# Antibody Fv substitutions against TsaE

The target was the tRNA threonylcarbamoyladenosine biosynthesis protein TsaE from Bacteroidota.

Target sequence: MNITVNNLQELDTAARQILSNFPNDRIFLLYGDMGAGKTTLVNSFCRVLEVPDSTSSPTFSIVNEYSSPHGPIYHFDFYRLKHEEEALDMGYEDYFYTDAYCFVEWPEKISNLLPEKSRRITLTVVSPSSRTILVK

Starting Fv, numbered sequentially along each chain: VH: QVQLVQSGAEVKKPGASVKVSCKGSGYDFTGYFLHWVRQAPGQRLEWIGEINPLFEIAKYNQKFKGRVTLTVDISASTAYMELSSLRSEDTAVYYCARALQQYYFVFAIWGQGTLVTVSS VL: DVVMTQSPLSLPVTPGEPASISCRSSQSLRYGRRHYRLNWYLQKPGQSPQLLIYGASKRASGVPDRFSGSGSGTDFTLKISRVEAEDVGVYYCMQGLETPYTFGQGTKVEIK

This is the structural model for those sequences.
Amino acid sequence: MNITVNNLQELDTAARQILSNFPNDRIFLLYGDMGAGKTTLVNSFCRVLEVPDSTSSPTFSIVNEYSSPHGPIYHFDFYRLKHEEEALDMGYEDYFYTDAYCFVEWPEKISNLLPEKSRRITLTVVSPSSRTILVK
Amino acid sequence: QVQLVQSGAEVKKPGASVKVSCKGSGYDFTGYFLHWVRQAPGQRLEWIGEINPLFEIAKYNQKFKGRVTLTVDISASTAYMELSSLRSEDTAVYYCARALQQYYFVFAIWGQGTLVTVSS
Amino acid sequence: DVVMTQSPLSLPVTPGEPASISCRSSQSLRYGRRHYRLNWYLQKPGQSPQLLIYGASKRASGVPDRFSGSGSGTDFTLKISRVEAEDVGVYYCMQGLETPYTFGQGTKVEIK
């Protein structure tokens, strides 16, 4: 799946398309450079999943939890992880295997701990206002 | 207070179609997967398919390939199962069931069942 | 399709005594490190099925603690510590790992 988005409204449409094409998938791994729009895409996913509160990248913890009618949603940001053992220490498996939605930024920081059953999303900057979203 | 109420029993001839309704109440209809399961007389439970009401996306047991259609009317909080080209072996009680929140494969709340009888 | 096999298929019991039902799957039901997509349902006479146990061992809301589930991999057990008259019916295990979701043959529990 390959989607081009040119604004925030199109990003919400893309998020809905991704989730609807993989309705039984729970773990979504978000790849892309700093500023590619990963956190903004997570906000779009949360809106599609009917999260009542606004979301942001976890700045004080590795994971944030949001409430939704579809169960809890976990937003991970591993950017500041120095060693992947830190993910083991925080108990990342207690989130990944609960069948809750997990949106994972910087999954390459835990490459050896990633589950086999996950959906890979890559955001690539095309221009200042445009992104491509590749879903594998 | 959470309830699934199904439409009444139906008698059909072979080759006809049947459409069974399942009305949900007491919960957010789009928040939960709905499943359809049938039970022929004296037989085990058999999964027919599921529908995600949020996206209106269905998945089917291949045994029913091409004969079953699952739909929803979100504004009415109602799911539908339509089974076409009916055969005598389709005589069964048909249940709808709601998932246990994020556990889409756990059938927590069941409708009362709808008897569909197929006879000539 | 994942085949689910229950044993015994018929289980006459005396009220107050324990009961045990076995369920075996044709492949592992493991999901993650210690999670299993194995559910147990009870269908009382003339009623719809009701959820008893999910995740192999977790009791559903309102299910009495005399019901317990255990097992891992391909072998699972439902136990009733002391059978009561209201426990009669057909017990089904179900795998929720791969579609089509499949049920065991059922174990009919009845008072002897």

All structures and effects on binding described here were computed rather than measured.

## CDR-L1 and CDR-H3

Round 1 looked at VL G32V, and the predicted call was a large reduction in binding. The glycine sat in CDR-L1 and only grazed target Y97. The valine variant could not be placed on the target with confidence, so it offered no new contacts to read. Such a faint original contact did not explain the drop, but glycine allows tight turns that a β-branched side chain resists, so the loop's shape may have suffered. The starting Fv remained the parent sequence.

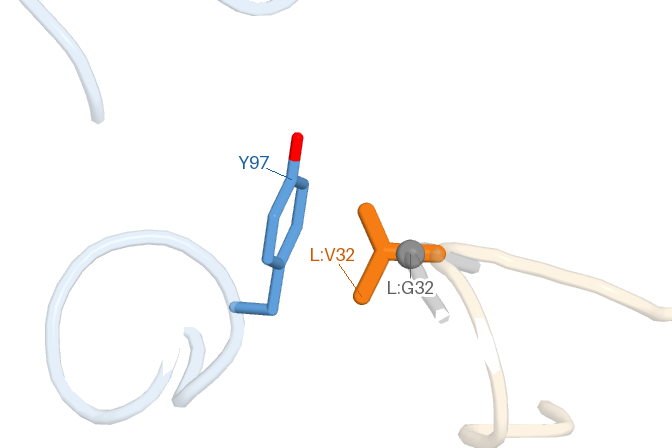
VL G32V laid onto the parent's pose beside target Y97, with the old side chain in gray, the new one in orange and target residues in blue. Here and below, any dashes link polar atoms that lie close in one sampled model; the description keeps to bonds found in a majority of the models.

In round 2, predicted binding deteriorated sharply after VH Q102S. This CDR-H3 glutamine had rested against target D99 and A100, and no reliable arrangement of the complex emerged with serine. Serine is also polar but much shorter, and it plausibly could not reach the same surface. The substitution was dropped.

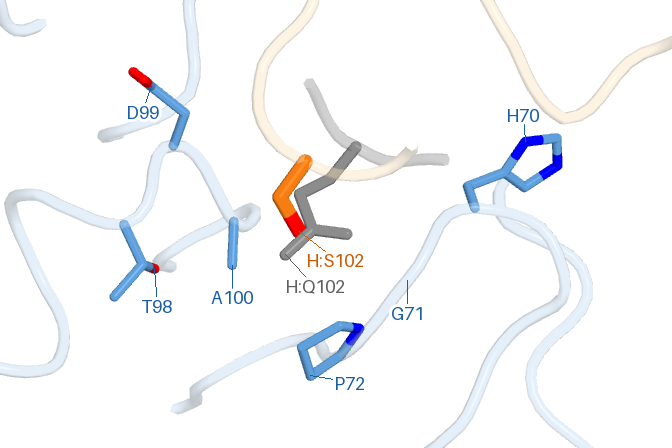
VH Q102S with target H70, G71, P72, T98, D99 and A100.

## CDR-H2

In round 3, VH E50Y together with VH F55W appeared to leave the modelled Fv far worse at binding. VH E50 had hydrogen-bonded to target N24, while VH F55 had lain against a helical patch made of target R16, L19, S20 and V48. The variant's position on the target was uncertain. Tyrosine removed a carboxylate acceptor and tryptophan may have been too bulky for the patch, but the round could not separate the two effects. Neither was kept.

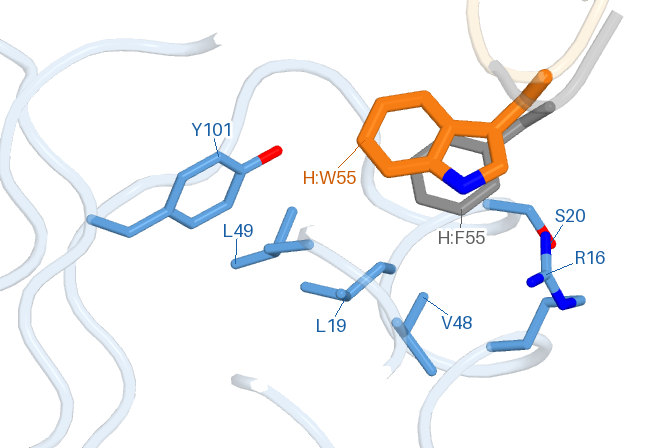
VH F55W among target R16, L19, S20, V48, L49 and Y101.

Following VH E50G in round 4, the complex showed severely impaired predicted binding. Glycine removed the side chain that had bonded to target N24, and no dependable binding geometry remained. Since VH F55 was untouched this time, a change at VH 50 alone was enough for a large loss, possibly because that bond helped anchor the Fv. The parent sequence stood.

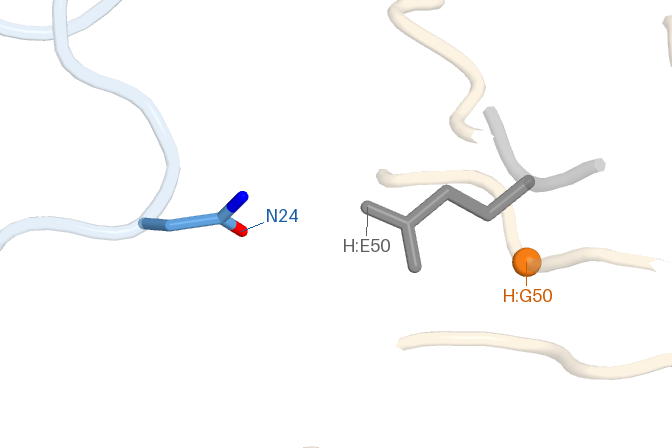
VH E50G next to target N24.

## Charged, polar and aromatic contacts across both chains

Following VL R33N in round 5, the Fv was predicted to bind much more weakly. The CDR-L1 arginine had leaned on target E93 and formed a salt bridge with it. Asparagine has neither the charge nor the length for that pairing, which may be why the variant found no convincing fit. Arginine stayed.

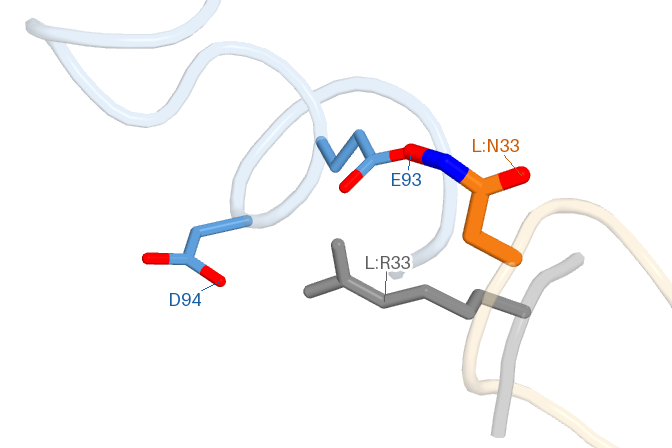
VL R33N with target E93 and D94.

Round 6 tested VH F105G, and the prediction was that it greatly reduced binding. The CDR-H3 phenylalanine had pressed against target D99, whereas the glycine variant could not be positioned reliably. Trading a ring for glycine both removes packing surface and loosens the backbone, and either could have mattered in this parent sequence. The substitution was set aside.

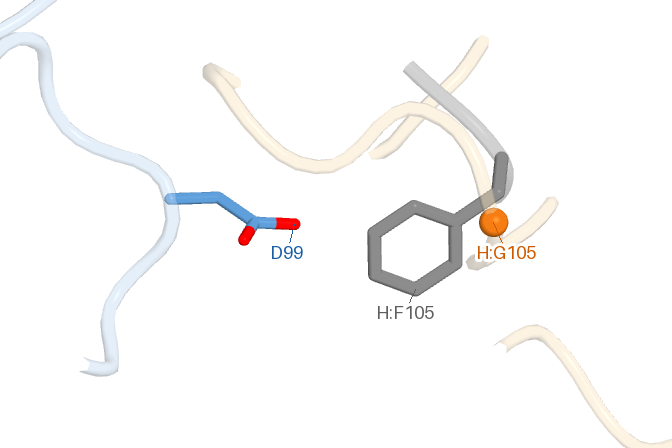
VH F105G beside target D99.

In round 7, after VL R33K and VL H35V, computed binding deteriorated heavily. The arginine had paired with target E93 and the histidine had sat against target Y97, but the new residues' contacts could not be trusted. Lysine keeps the charge without arginine's broad guanidinium group, and valine lacks histidine's flat ring. Either substitution could have been responsible, so whether lysine alone would serve was left open. Both were discarded.

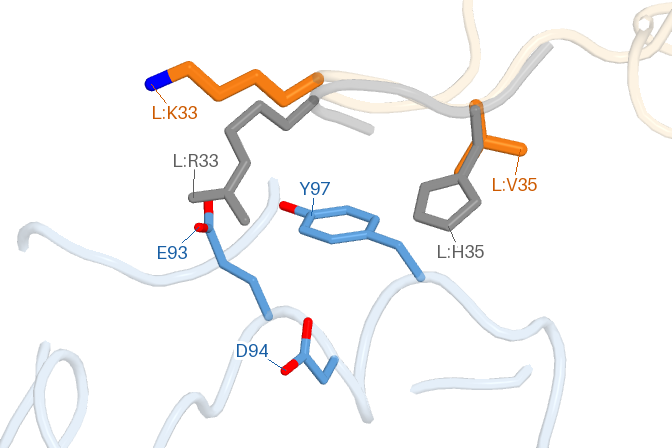
VL R33K and VL H35V laid onto the parent's pose, with target E93, D94 and Y97.

In the round 8 model, VL Y31F appeared to leave the Fv much worse at binding. The tyrosine had packed against target Y97, and even this conservative swap left the complex poorly defined. The contacts did not explain the result, because the ring was preserved and the lost hydroxyl had no identified hydrogen bond to the target. Tyrosine was retained.

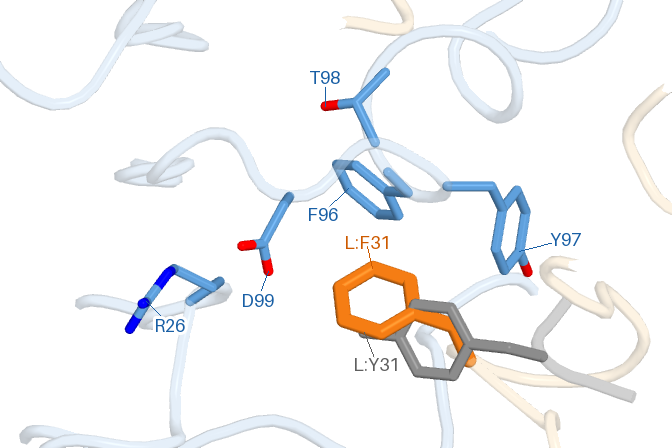
VL Y31F with target R26, F96, Y97, T98 and D99.

Following VH E50L in round 9, the predicted complex showed badly impaired binding. Leucine supplied roughly the bulk of glutamate but could not hydrogen-bond to target N24 through its side chain, and again no clear placement emerged. Taken with the glycine and tyrosine variants, this suggested that the position needed a well-placed acceptor more than it needed its space filled. The parent sequence kept its glutamate.

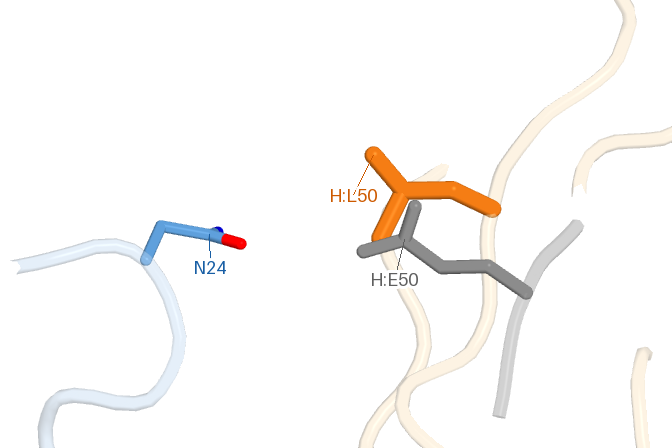
VH E50L next to target N24.

With VH Q102N in round 10, the Fv was expected to bind far more weakly. Asparagine retained the amide of the glutamine that had met target D99 and A100, yet the variant had no settled position on the target. It is only a methylene shorter, so alongside the serine result it pointed to reach as the likely requirement. The starting Fv was still the parent sequence.

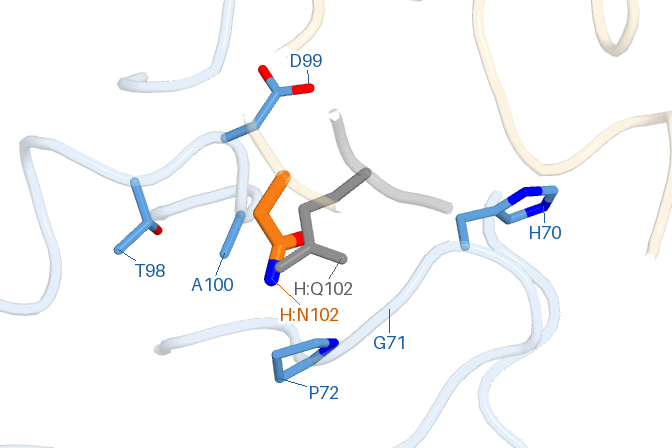
VH Q102N with target H70, G71, P72, T98, D99 and A100.

## The VH loops around target N24 and H70

Round 11 combined VH I57K and VH Y104Q, and the predicted call was enhanced binding. In CDR-H2, isoleucine had only brushed target S20 and P23, while the longer lysine packed against them. In CDR-H3, tyrosine had hydrogen-bonded to the backbone of target N24 and lain against N24 and R26. Glutamine kept that bond and the R26 contact, added a hydrogen bond to the N24 side chain, and bonded through its own backbone to target D99.

The neighbours shifted too. VH F33 gained contact with target N24, and VH N52 settled against target P23 and bonded to its backbone, while VH Q102, Y103 and F105 stopped packing against target D99. A closer fit around target P23 and N24 was a plausible reason for the gain, though neither substitution could take the credit from this round. Both entered the parent sequence.

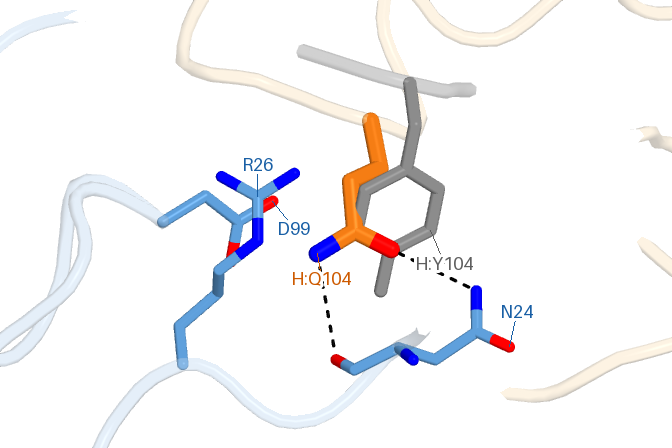
VH Y104Q with target N24, R26 and D99.

In round 12, predicted binding improved after VH N52Y. The CDR-H2 asparagine's contacts with target P23 gave way to a hydrogen bond from tyrosine to target H70. Nearby, the backbone of VH L54 regained a bond to target R16 seen in the starting Fv, and VH Q104 moved its packing from target R26 to N24. Tyrosine carries a polar group at the end of a long, rigid side chain, which probably let it reach a loop that asparagine could not. It was carried forward.

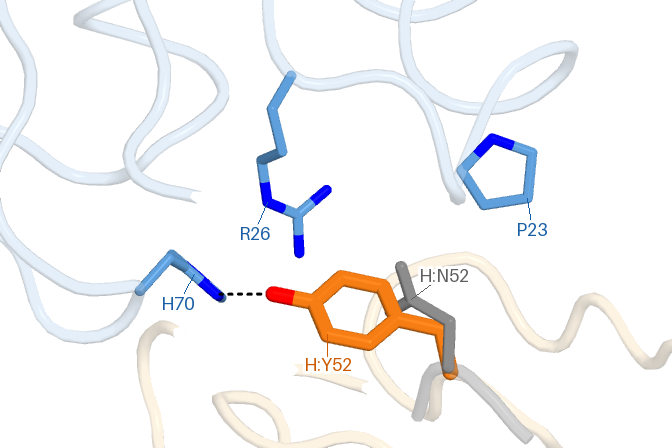
VH N52Y with target P23, R26 and H70.

In round 13, VH L54F appeared to leave the modelled Fv better at binding. Leucine had touched target H70 and bonded through its backbone to target R16. Phenylalanine gave up that bond but spread across target R16, E50 and H70, and VH Y52 now packed against that histidine as well. VH F55 lost its contact with target R16, and an unfavorable approach between VH D28 and target E50 disappeared. Broader aromatic packing and less charge repulsion may both have helped. This variant became the parent sequence.

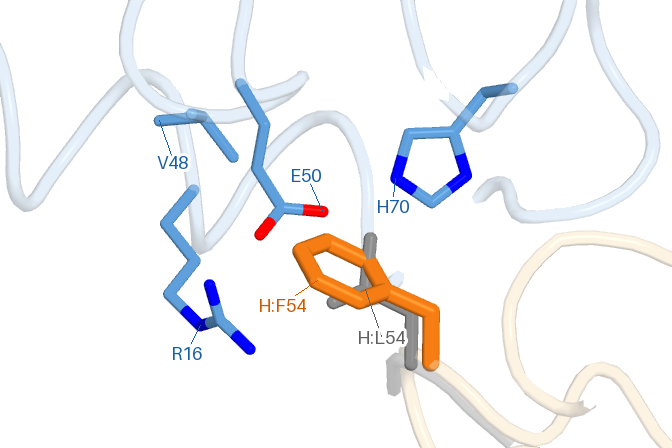
VH L54F with target R16, V48, E50 and H70.

Following VH Q104Y and VH F105G in round 14, the complex showed essentially unchanged predicted binding. The restored tyrosine kept the backbone-mediated bonds and packing with target N24 and D99. It lost the bond to the N24 side chain, but touched target R26 and hydrogen-bonded to target K117. VH 105 only skimmed target D99 as either phenylalanine or glycine. Elsewhere, VH F33 met target P23, VH F54 met target V48, and VH Q101 bonded to the backbone of target G71.

The contrast with round 6 suggested that the cost of VH F105G depended on context. The ring had already drawn away from target D99, and the remodelled CDR-H2 or the accompanying tyrosine may have compensated for its removal. The parent sequence stayed as it was.

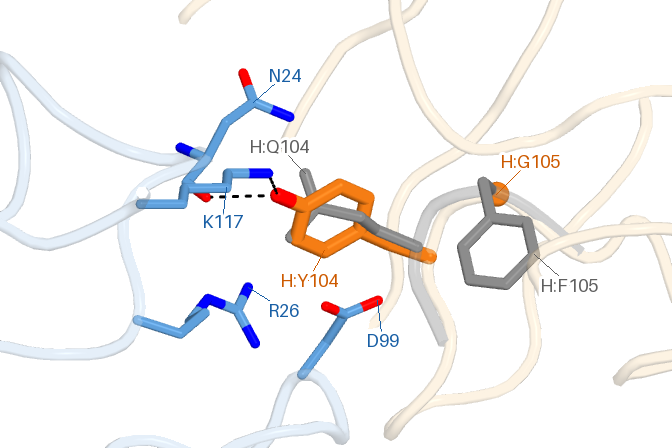
VH Q104Y and VH F105G with target N24, R26, D99 and K117.

## The whole interface

The best design was the round 13 variant, carrying VH N52Y, L54F, I57K and Y104Q with VL unchanged. Its predicted binding was far better than that of the starting Fv, and its interface was modelled with confidence.

Final Fv: VH: QVQLVQSGAEVKKPGASVKVSCKGSGYDFTGYFLHWVRQAPGQRLEWIGEIYPFFEKAKYNQKFKGRVTLTVDISASTAYMELSSLRSEDTAVYYCARALQQYQFVFAIWGQGTLVTVSS VL: DVVMTQSPLSLPVTPGEPASISCRSSQSLRYGRRHYRLNWYLQKPGQSPQLLIYGASKRASGVPDRFSGSGSGTDFTLKISRVEAEDVGVYYCMQGLETPYTFGQGTKVEIK

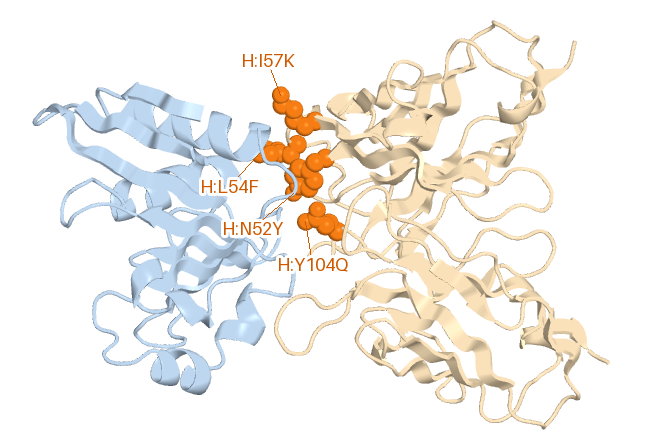
The final complex, with the target in pale blue, the Fv in pale orange and the side chains that differ from the start as orange spheres.

In CDR-H2, the predictions favored aromatics at VH 52 and 54 against target H70, with VH F55 and K57 covering target L19, S20 and P23. Target N24 was best served by glutamate at VH 50, supported by VH F33 and a hydrogen-bonding residue at VH 104, where glutamine and tyrosine each appeared in comparable designs. At VH 102 they favored the full length of glutamine, which ended up against target P72 and T98.

In VL, the favored designs set positive charge against acidic residues, with R33 at target E93, R34 at target E93 and D94, and R37 at target D99, although only R33 was varied. They also kept the rings of VL Y31 and H35 against target Y97, and glycine at VL 32. The predictions argued against removing the VH E50 carboxylate, shortening VH Q102, replacing VL R33 with a short neutral residue, putting valine at VL 32 or dropping the VL Y31 hydroxyl. Glycine at VH 105 was best avoided while the phenylalanine there still packed against the target.